# Fitting a nanobody to a TusA family sulfurtransferase

The starting design is a 126-residue nanobody with no reliably modelled position on its target, a TusA family sulfurtransferase from Bacilli. All structures and binding effects here are computed, not measured.

Target: MSVDKVLDVKGLACPMIVKTKKAMDELEPGQVLEIYATDKGAKNDLTAWAKSSGHELLKHEEENGVLKS

Starting nanobody: QVQLVESGGGLVQAGGSLRLSCAASGRFSSSYDMGWFRQAPGKEREIVGAIFDELNYTYYADSVRGRVTISRDYAQNTVYLQMNSLKPEDTAVYYCAAWDLEAFYDDYIDYGDFYWGQGTQVTVSS

The predicted pose of the binder on its target:
């Protein structure tokens, strides 16, 4: 699996979904974003947001998530 | 200019509840996001929760997740923070804020671009 863009938001106490949306907007359909985050609440938000926005969550692990545009 | 006025703060026992309100007035645009921040003594101001309407997304900080609910009344231009199961560590000045979504795009958040209320004190006694 190739990753087209990496977003590293480890250590930030801010809403990562805003940055995730910006990063996904820069990708073409079918491209892949890998996200590193430590905020537990924000990681739970990623699953819900991916579903509601139509992005596919390929992988969701302790310190990273992988989304397909 | 936009004015934000907080209310509902006070002294409460641990385990108790409070509901904060923030009324917006002036040249307020419905395109502004709104939310709540707090600042405890000796600490930096931190986000508590926010409604990002264009993203269909509501954010809560881990320290309060599951214990607070943020909601917005668009007819009244008012945002609410319902806080339950309060702990002494929730003691802080709580600030209402409004901003354009792009304020969160950068790694550095420039709070000078936000509209801020004067703050309301919440004190949680053990």
């Amino acid at each position: 699996m190739s990753v087209d863009k990496v977003l590293d938001v480890k250590g930030l106490a801010c809403p990562m979904i805003v940055k995730t949306k910006k990063a996904m907007d820069e990708l073409e359909p079918g491209q892949v974003l890998e996200i590193y985050a430590t905020d537990k609440g924000a990681k739970n938000d990623l699953t819900a947001w991916a579903k509601s926005s139509g992005h596919e969550l390929l992988k969701h692990e302790e310190e990273n998530g992988v989304l397909k545009s | 200019q936009v004015q934000l006025v907080e209310s509902g703060g006070g002294l409460v026992q641990a385990g108790g509840s409070l509901r904060l309100s923030c009324a917006a007035s002036g040249r307020f645009s419905s395109s502004y996001d709104m939310g709540w921040f707090r600042q405890a003594p000796g600490k930096e101001r931190e986000i508590v929760g926010a409604i990002f309407d264009e993203l269909n997304y509501t954010y809560y900080a881990d320290s309060v997740r599951g214990r607070v609910t943020i909601s917005r009344d668009y007819a009244q231009n008012t945002v609410y923070l319902q806080m339950n199961s309060l702990k002494p560590e929730d003691t802080a000045v709580y600030y209402c804020a409004a901003w354009d979504l792009e304020a969160f795009y950068d790694d550095y958040i420039d709070y000078g671009d936000f509209y801020w209320g004067q703050g309301t004190q919440v004190t949680v006694s053990s």

Numbering runs sequentially along each chain, not by an antibody scheme. Residues are the nanobody's unless marked as the target's. Each step modifies the current lead, the best design so far.

## The CDR2 and CDR3 loops

Q: Are p.Asn56Arg and p.Trp99Phe predicted to improve on the starting design?

A: Yes, and both carry forward. The nanobody now settles into a pose, yet Arg56 in CDR2 only grazes target Ser52, and Phe99 in CDR3 makes no lasting contact. Neither contact pattern explains the gain.

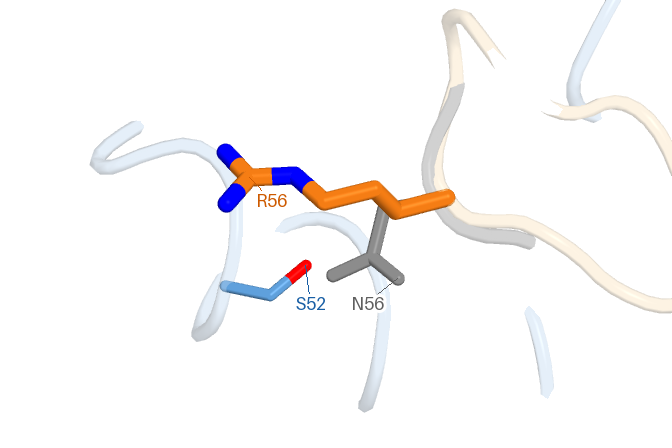
p.Asn56Arg beside target Ser52, with the old side chain gray, the new one orange and target residues blue. In every panel, a dashed line is a polar contact in that particular model; the text goes by what most predictions agree on, which may be fewer bonds.

Q: What do p.Asp106Gln, p.Ile109Pro and p.Gly112Asp in CDR3 do to binding?

A: Predicted binding improves, and all three stay. Position 106 keeps its backbone hydrogen bond to target Lys19, while 109 and 112 remain without steady contacts. Elsewhere, framework Asp62 gains a hydrogen bond to the target's Lys40 backbone, and Tyr108 meets target Leu12. The benefit may come from reshaping the loop.

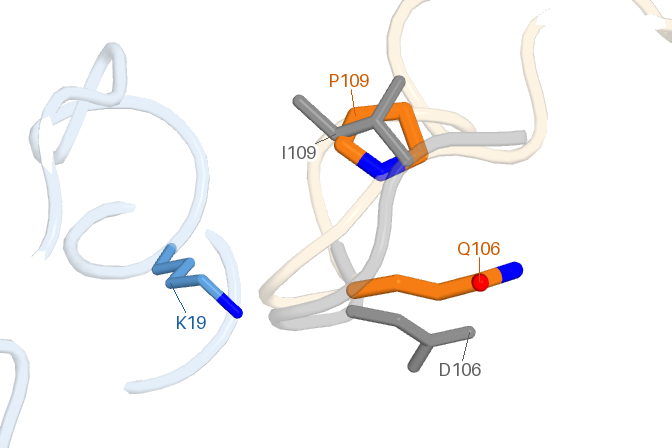
p.Asp106Gln and p.Ile109Pro, with target Lys19.

## The surface around target Pro15 and Val18

Q: Are p.Tyr57Phe, p.Leu101Met, p.Phe104Gly and p.Tyr108Asp likely to harm binding?

A: Yes, the prediction is far worse, with no dependable pose. In the current lead, Tyr57 lies against target Pro15, Ile17 and Asp45. Leu101 touches target Val18, Phe104 covers target Pro15 and Val18, and Tyr108 meets target Leu12. Losing two rings plausibly strips cover from this greasy surface, though no single substitution can be blamed.

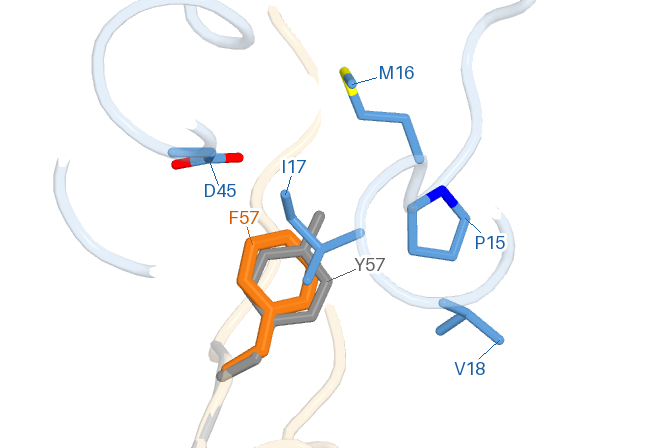
p.Tyr57Phe laid onto the earlier pose, near target Pro15, Ile17 and Asp45.

Q: Are p.Tyr105Gln and p.Asp107Val predicted to beat the current lead?

A: No, they are a setback. Gln105 preserves the tyrosine's contacts with target Val18, Lys19 and Lys22, adding a hydrogen bond to the Val18 backbone. Val107, however, loses the aspartate's salt bridge to target Lys19 and its contact with target Leu12. Tyr57 also slips off target Pro15. These losses may outweigh the new bond.

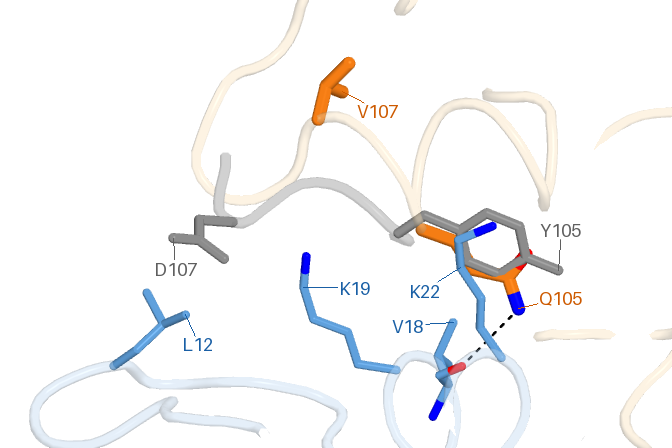
p.Tyr105Gln and p.Asp107Val among target Leu12, Val18, Lys19 and Lys22.

Q: How do p.Tyr59Leu and p.Tyr105Lys affect binding?

A: Predicted binding falls sharply, and the pose becomes uncertain. Tyr59 in CDR2 rests on target Cys14 and Pro15 and hydrogen-bonds to the Cys14 backbone. Leucine has no polar group for that job, while Lys105 would put positive charge near target Lys19 and Lys22.

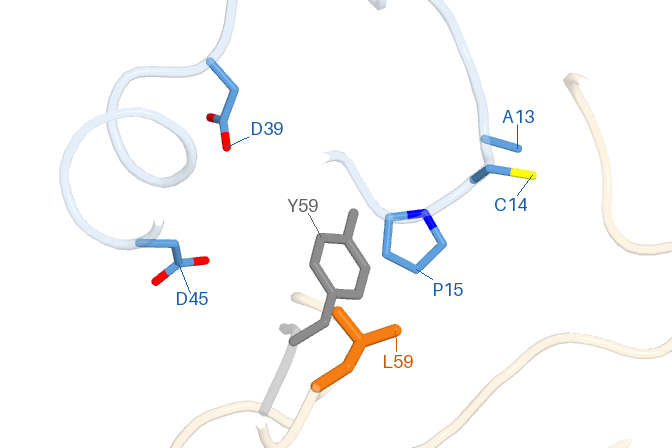
p.Tyr59Leu near target Cys14 and Pro15.

Q: Would p.Phe52Tyr, p.Phe104Leu, p.Tyr105Phe and p.Gln106Asp hurt binding?

A: Yes, they are predicted to hurt badly, leaving no reliable pose. Phe52 and Phe104 both cover target Pro15 and Val18, while the backbones of 105 and 106 bond to target Lys19. The substitutions look mild, but adding a hydroxyl at 52 and removing the ring at 104 could disturb a close fit.

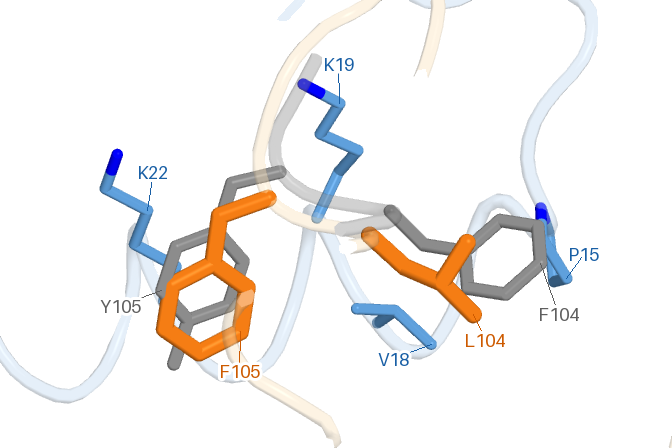
p.Tyr105Phe and p.Phe104Leu by target Pro15, Val18, Lys19 and Lys22.

Q: Is the variant with p.Leu55Trp and p.Tyr59Asn a predicted improvement?

A: No, it is much worse and has no clear placement. Leu55 fits against target Val18 and Lys21, where tryptophan may be too bulky. Asparagine can form hydrogen bonds, but probably lacks Tyr59's reach toward target Cys14.

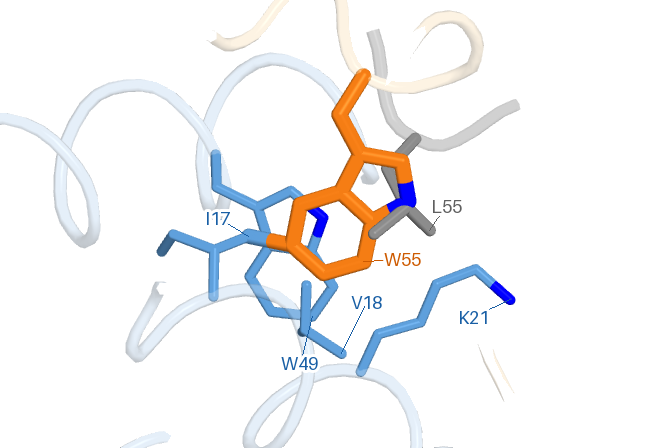
p.Leu55Trp near target Ile17, Val18, Lys21 and Trp49.

Q: What follows for binding from p.Phe52Glu, p.Tyr57His, p.Leu101Ile and p.Tyr108Pro?

A: Predicted binding is greatly reduced, with no settled pose. All four original residues touch nonpolar parts of the target. Glutamate replacing Phe52 over target Pro15 and Val18 is one suspect, since burying an unpaired charge is costly.

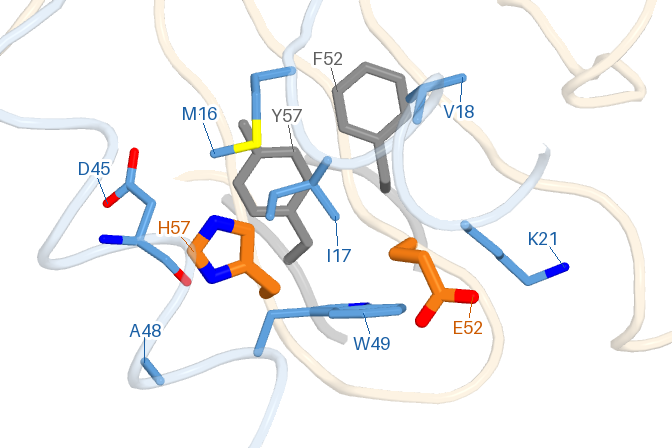
p.Tyr57His and p.Phe52Glu near target Ile17, Val18, Lys21 and Asp45.

## Early CDR3 and the middle of CDR2

Q: Is p.Asp100Ser likely to harm binding?

A: No, it is likely beneficial and joins the current lead. Neither residue at this CDR3 position holds a contact with the target, but framework Arg65 gains a salt bridge to target Asp39. The effect seems indirect, perhaps through loop shape or charge.

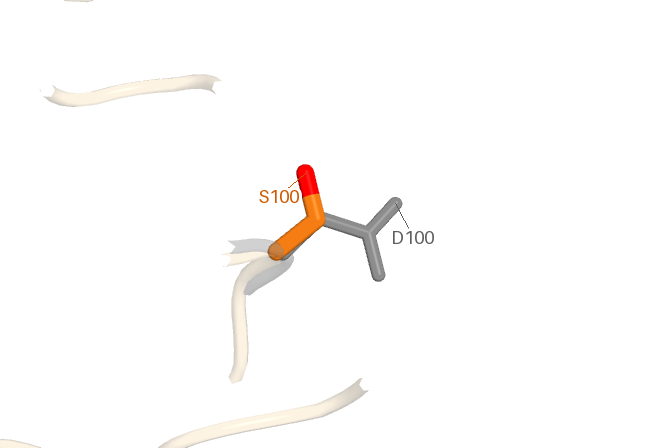
p.Asp100Ser, with no target residue close enough to draw.

Q: Is p.Tyr57Phe alone predicted to be an improvement?

A: No, it is a step backward. The ring keeps target Ile17 and Asp45 and picks up Trp49, but leaves Pro15 and Val18. Tyr59 also loses its bond to target Cys14, although Tyr105 gains a backbone bond to target Lys19. Only a hydroxyl is removed, so that group seems to help position CDR2.

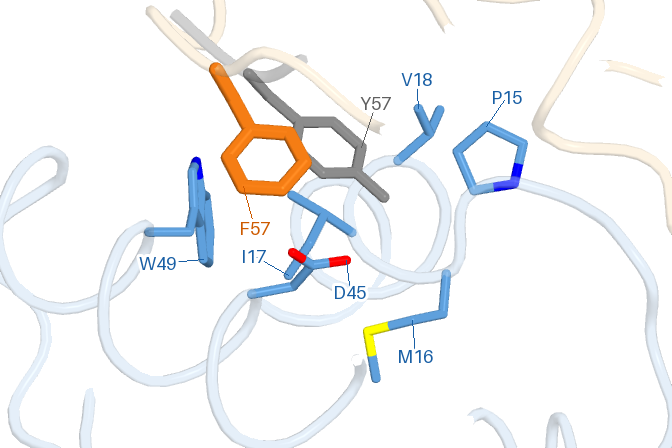
p.Tyr57Phe among target Pro15, Ile17, Val18, Asp45 and Trp49.

Q: What is the binding consequence of p.Leu55Ile, p.Arg56Ile and p.Tyr108Phe?

A: Predicted binding is reduced. Ile55 keeps the leucine's contacts and adds target Ile17 and a backbone bond to target Trp49. Ile56 only brushes target Trp49 and Ser52, and Tyr57 gains a hydrogen bond to target Asp45. But Phe108 leaves target Leu12, and both Tyr59's hydrogen bond and Arg65's salt bridge vanish. Local gains apparently fail to cover losses elsewhere.

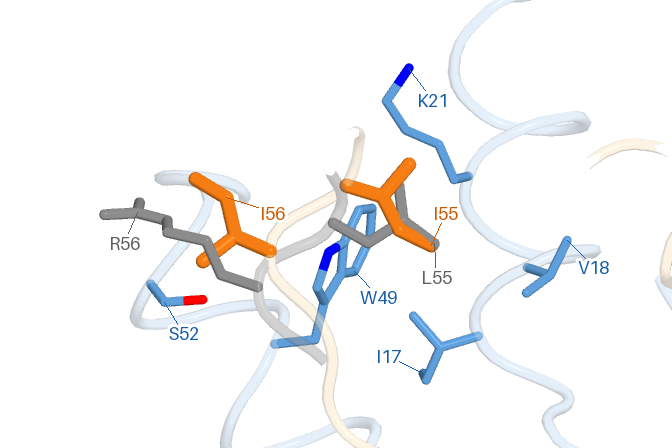
p.Leu55Ile and p.Arg56Ile near target Ile17, Val18, Lys21, Trp49 and Ser52.

Q: Would p.Leu101Glu damage binding?

A: No, it is likely neutral, and the current lead stands. Leucine's packing against target Val18 gives way to glancing contact with Val18 and Lys21, while Tyr105 gains a backbone bond to target Lys19. This position appears to tolerate charge.

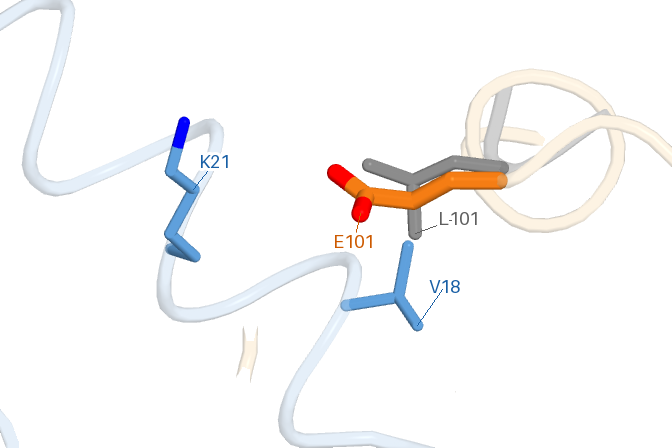
p.Leu101Glu beside target Val18 and Lys21.

## The tyrosines and the CDR3 rim

Q: Are p.Glu54Tyr and p.Tyr59Val predicted to improve on the current lead?

A: No, they are far worse, and the pose is unresolved. Glu54 only skims target Lys21, so the likelier cost is at 59, where short, nonpolar valine cannot reproduce the hydrogen bond to target Cys14.

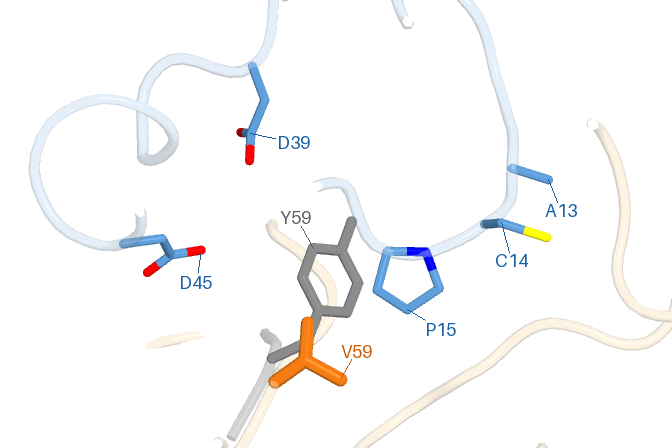
p.Tyr59Val near target Cys14 and Pro15.

Q: How does binding respond to p.Tyr59Asp, p.Tyr105Thr, p.Asp107Ile and p.Tyr108Arg?

A: It drops steeply in the prediction, with no trustworthy pose. Rings that meet target Pro15, Val18 and Leu12 go at once, along with the acid paired with target Lys19. Asp59 might also be repelled by target Asp39 and Asp45.

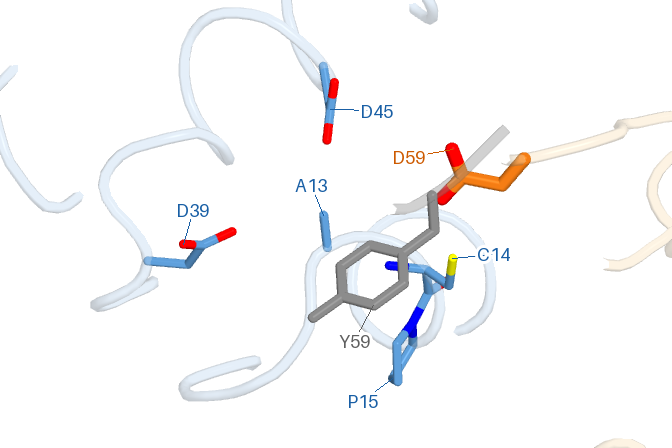
p.Tyr59Asp near target Cys14, Pro15, Asp39 and Asp45.

Q: Are p.Tyr57Trp and p.Tyr105Leu likely to be harmful?

A: Yes, severely so in the model, which finds no firm placement. Tryptophan may crowd Tyr57's seat among target Pro15, Ile17, Val18 and Asp45, while leucine offers target Val18 and Lys22 less surface than Tyr105.

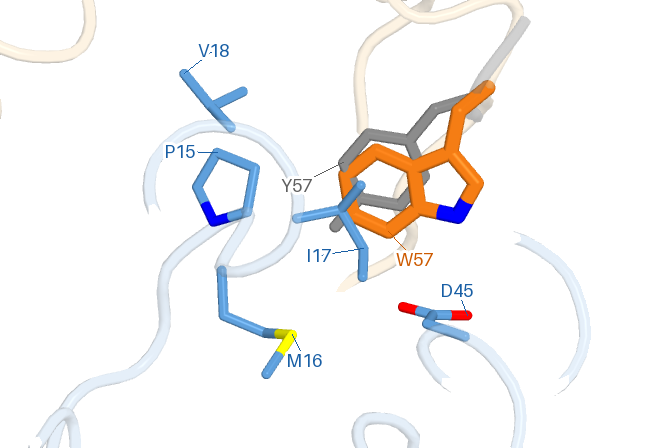
p.Tyr57Trp laid onto the earlier pose, near target Pro15, Ile17, Val18 and Asp45.

Q: Do p.Tyr59Val and p.Tyr105Lys make a better predicted binder?

A: No, a much poorer one, without a convincing pose. The rings against target Cys14 and Pro15 and against target Val18 and Lys22 are both gone. Every variant replacing Tyr59 loses its pose, though each carries other substitutions too.

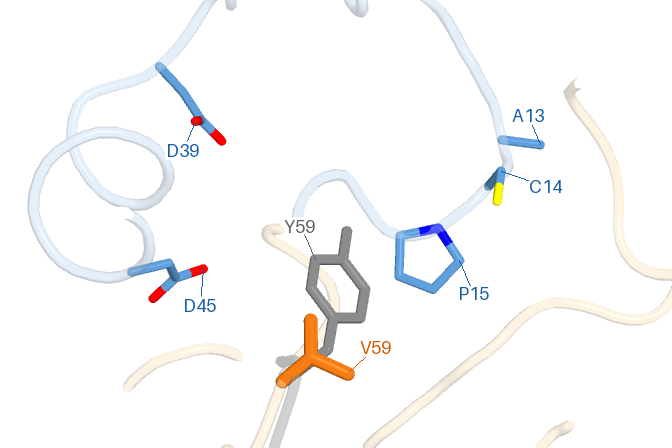
p.Tyr59Val with target Ala13, Cys14 and Pro15.

Q: What do p.Leu101Glu, p.Asp107Asn, p.Tyr108Glu and p.Phe114Met in CDR3 mean for binding?

A: Predicted binding is enhanced, and all four are kept. Asn107 still touches target Leu12 but gives up the salt bridge. Glu108 leaves target Leu12, Glu101 grazes target Val18 and Lys21, and position 114 still has no steady contact.

The gains lie elsewhere: Tyr57 hydrogen-bonds to the target's Ile17 backbone, and the backbones of Phe104 and Gln106 bond to target Lys19. The loop may sit better, though no one substitution can take the credit.

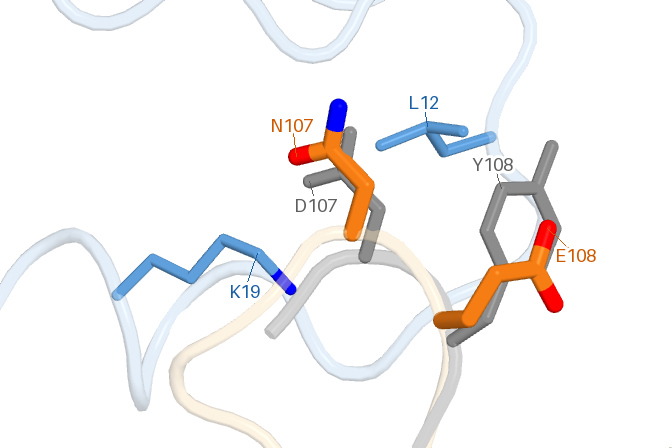
p.Asp107Asn and p.Tyr108Glu with target Leu12 and Lys19.

Q: Is p.Tyr105Glu likely to hurt binding?

A: Yes, it is predicted to be harmful and is not kept. Glutamate forms a salt bridge with target Lys22 but loses the tyrosine's contact with target Val18. An exposed ion pair is probably worth less than that nonpolar packing.

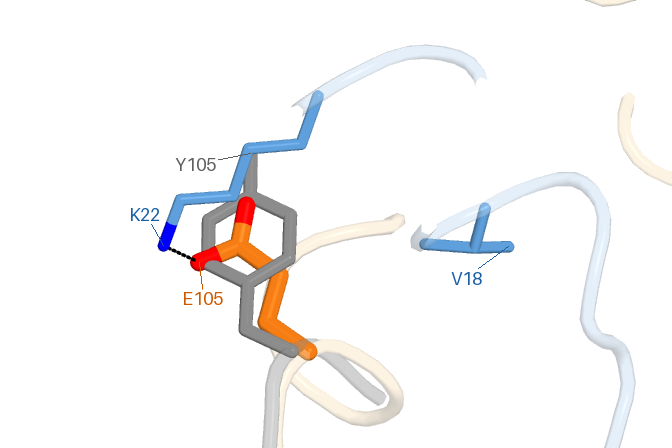
p.Tyr105Glu beside target Val18 and Lys22.

## The whole interface

The best design comes from the step combining p.Leu101Glu, p.Asp107Asn, p.Tyr108Glu and p.Phe114Met. It is predicted to bind far better than the start, with moderate confidence in the interface.

Final nanobody: QVQLVESGGGLVQAGGSLRLSCAASGRFSSSYDMGWFRQAPGKEREIVGAIFDELRYTYYADSVRGRVTISRDYAQNTVYLQMNSLKPEDTAVYYCAAFSEEAFYQNEPDYDDMYWGQGTQVTVSS

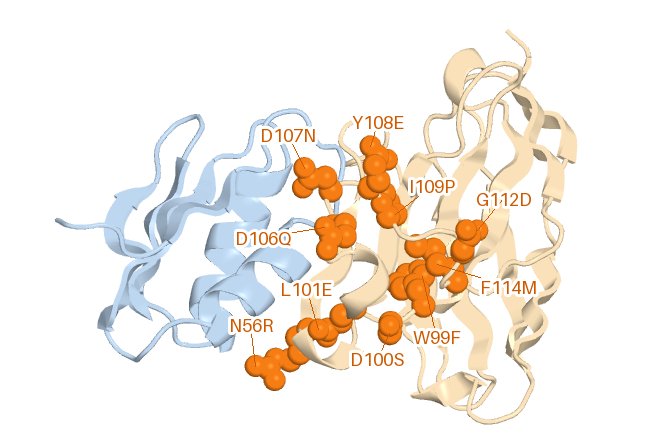
The final complex, with the target pale blue, the nanobody pale orange and side chains that differ from the start as orange spheres.

## What this target wants

The predictions favor nonpolar cover for target Pro15 and Val18, supplied by Phe52 and Phe104 with help from Ile47 and Leu55. They favor tyrosines at 57 and 59, which combine packing with hydrogen bonds to the target backbone at Cys14, Met16 and Ile17, and another at 105, spanning target Val18 and Lys22. Single substitutions support the choices at 57 and 105; the other evidence comes from combinations and modelled contacts.

Around this core, the CDR3 backbone holds target Lys19, Asn107 touches target Leu12, and Arg65 pairs with target Asp39 and Asp45. Asp62 bonds to the target's Lys40 backbone, despite sitting near the like charge of target Asp39.

The predictions disfavor shrinking, enlarging or charging the core aromatics, even to gain a salt bridge. They leave more room at CDR3 positions with little direct contact, where serine at 100 helps and glutamate at 101 is tolerated.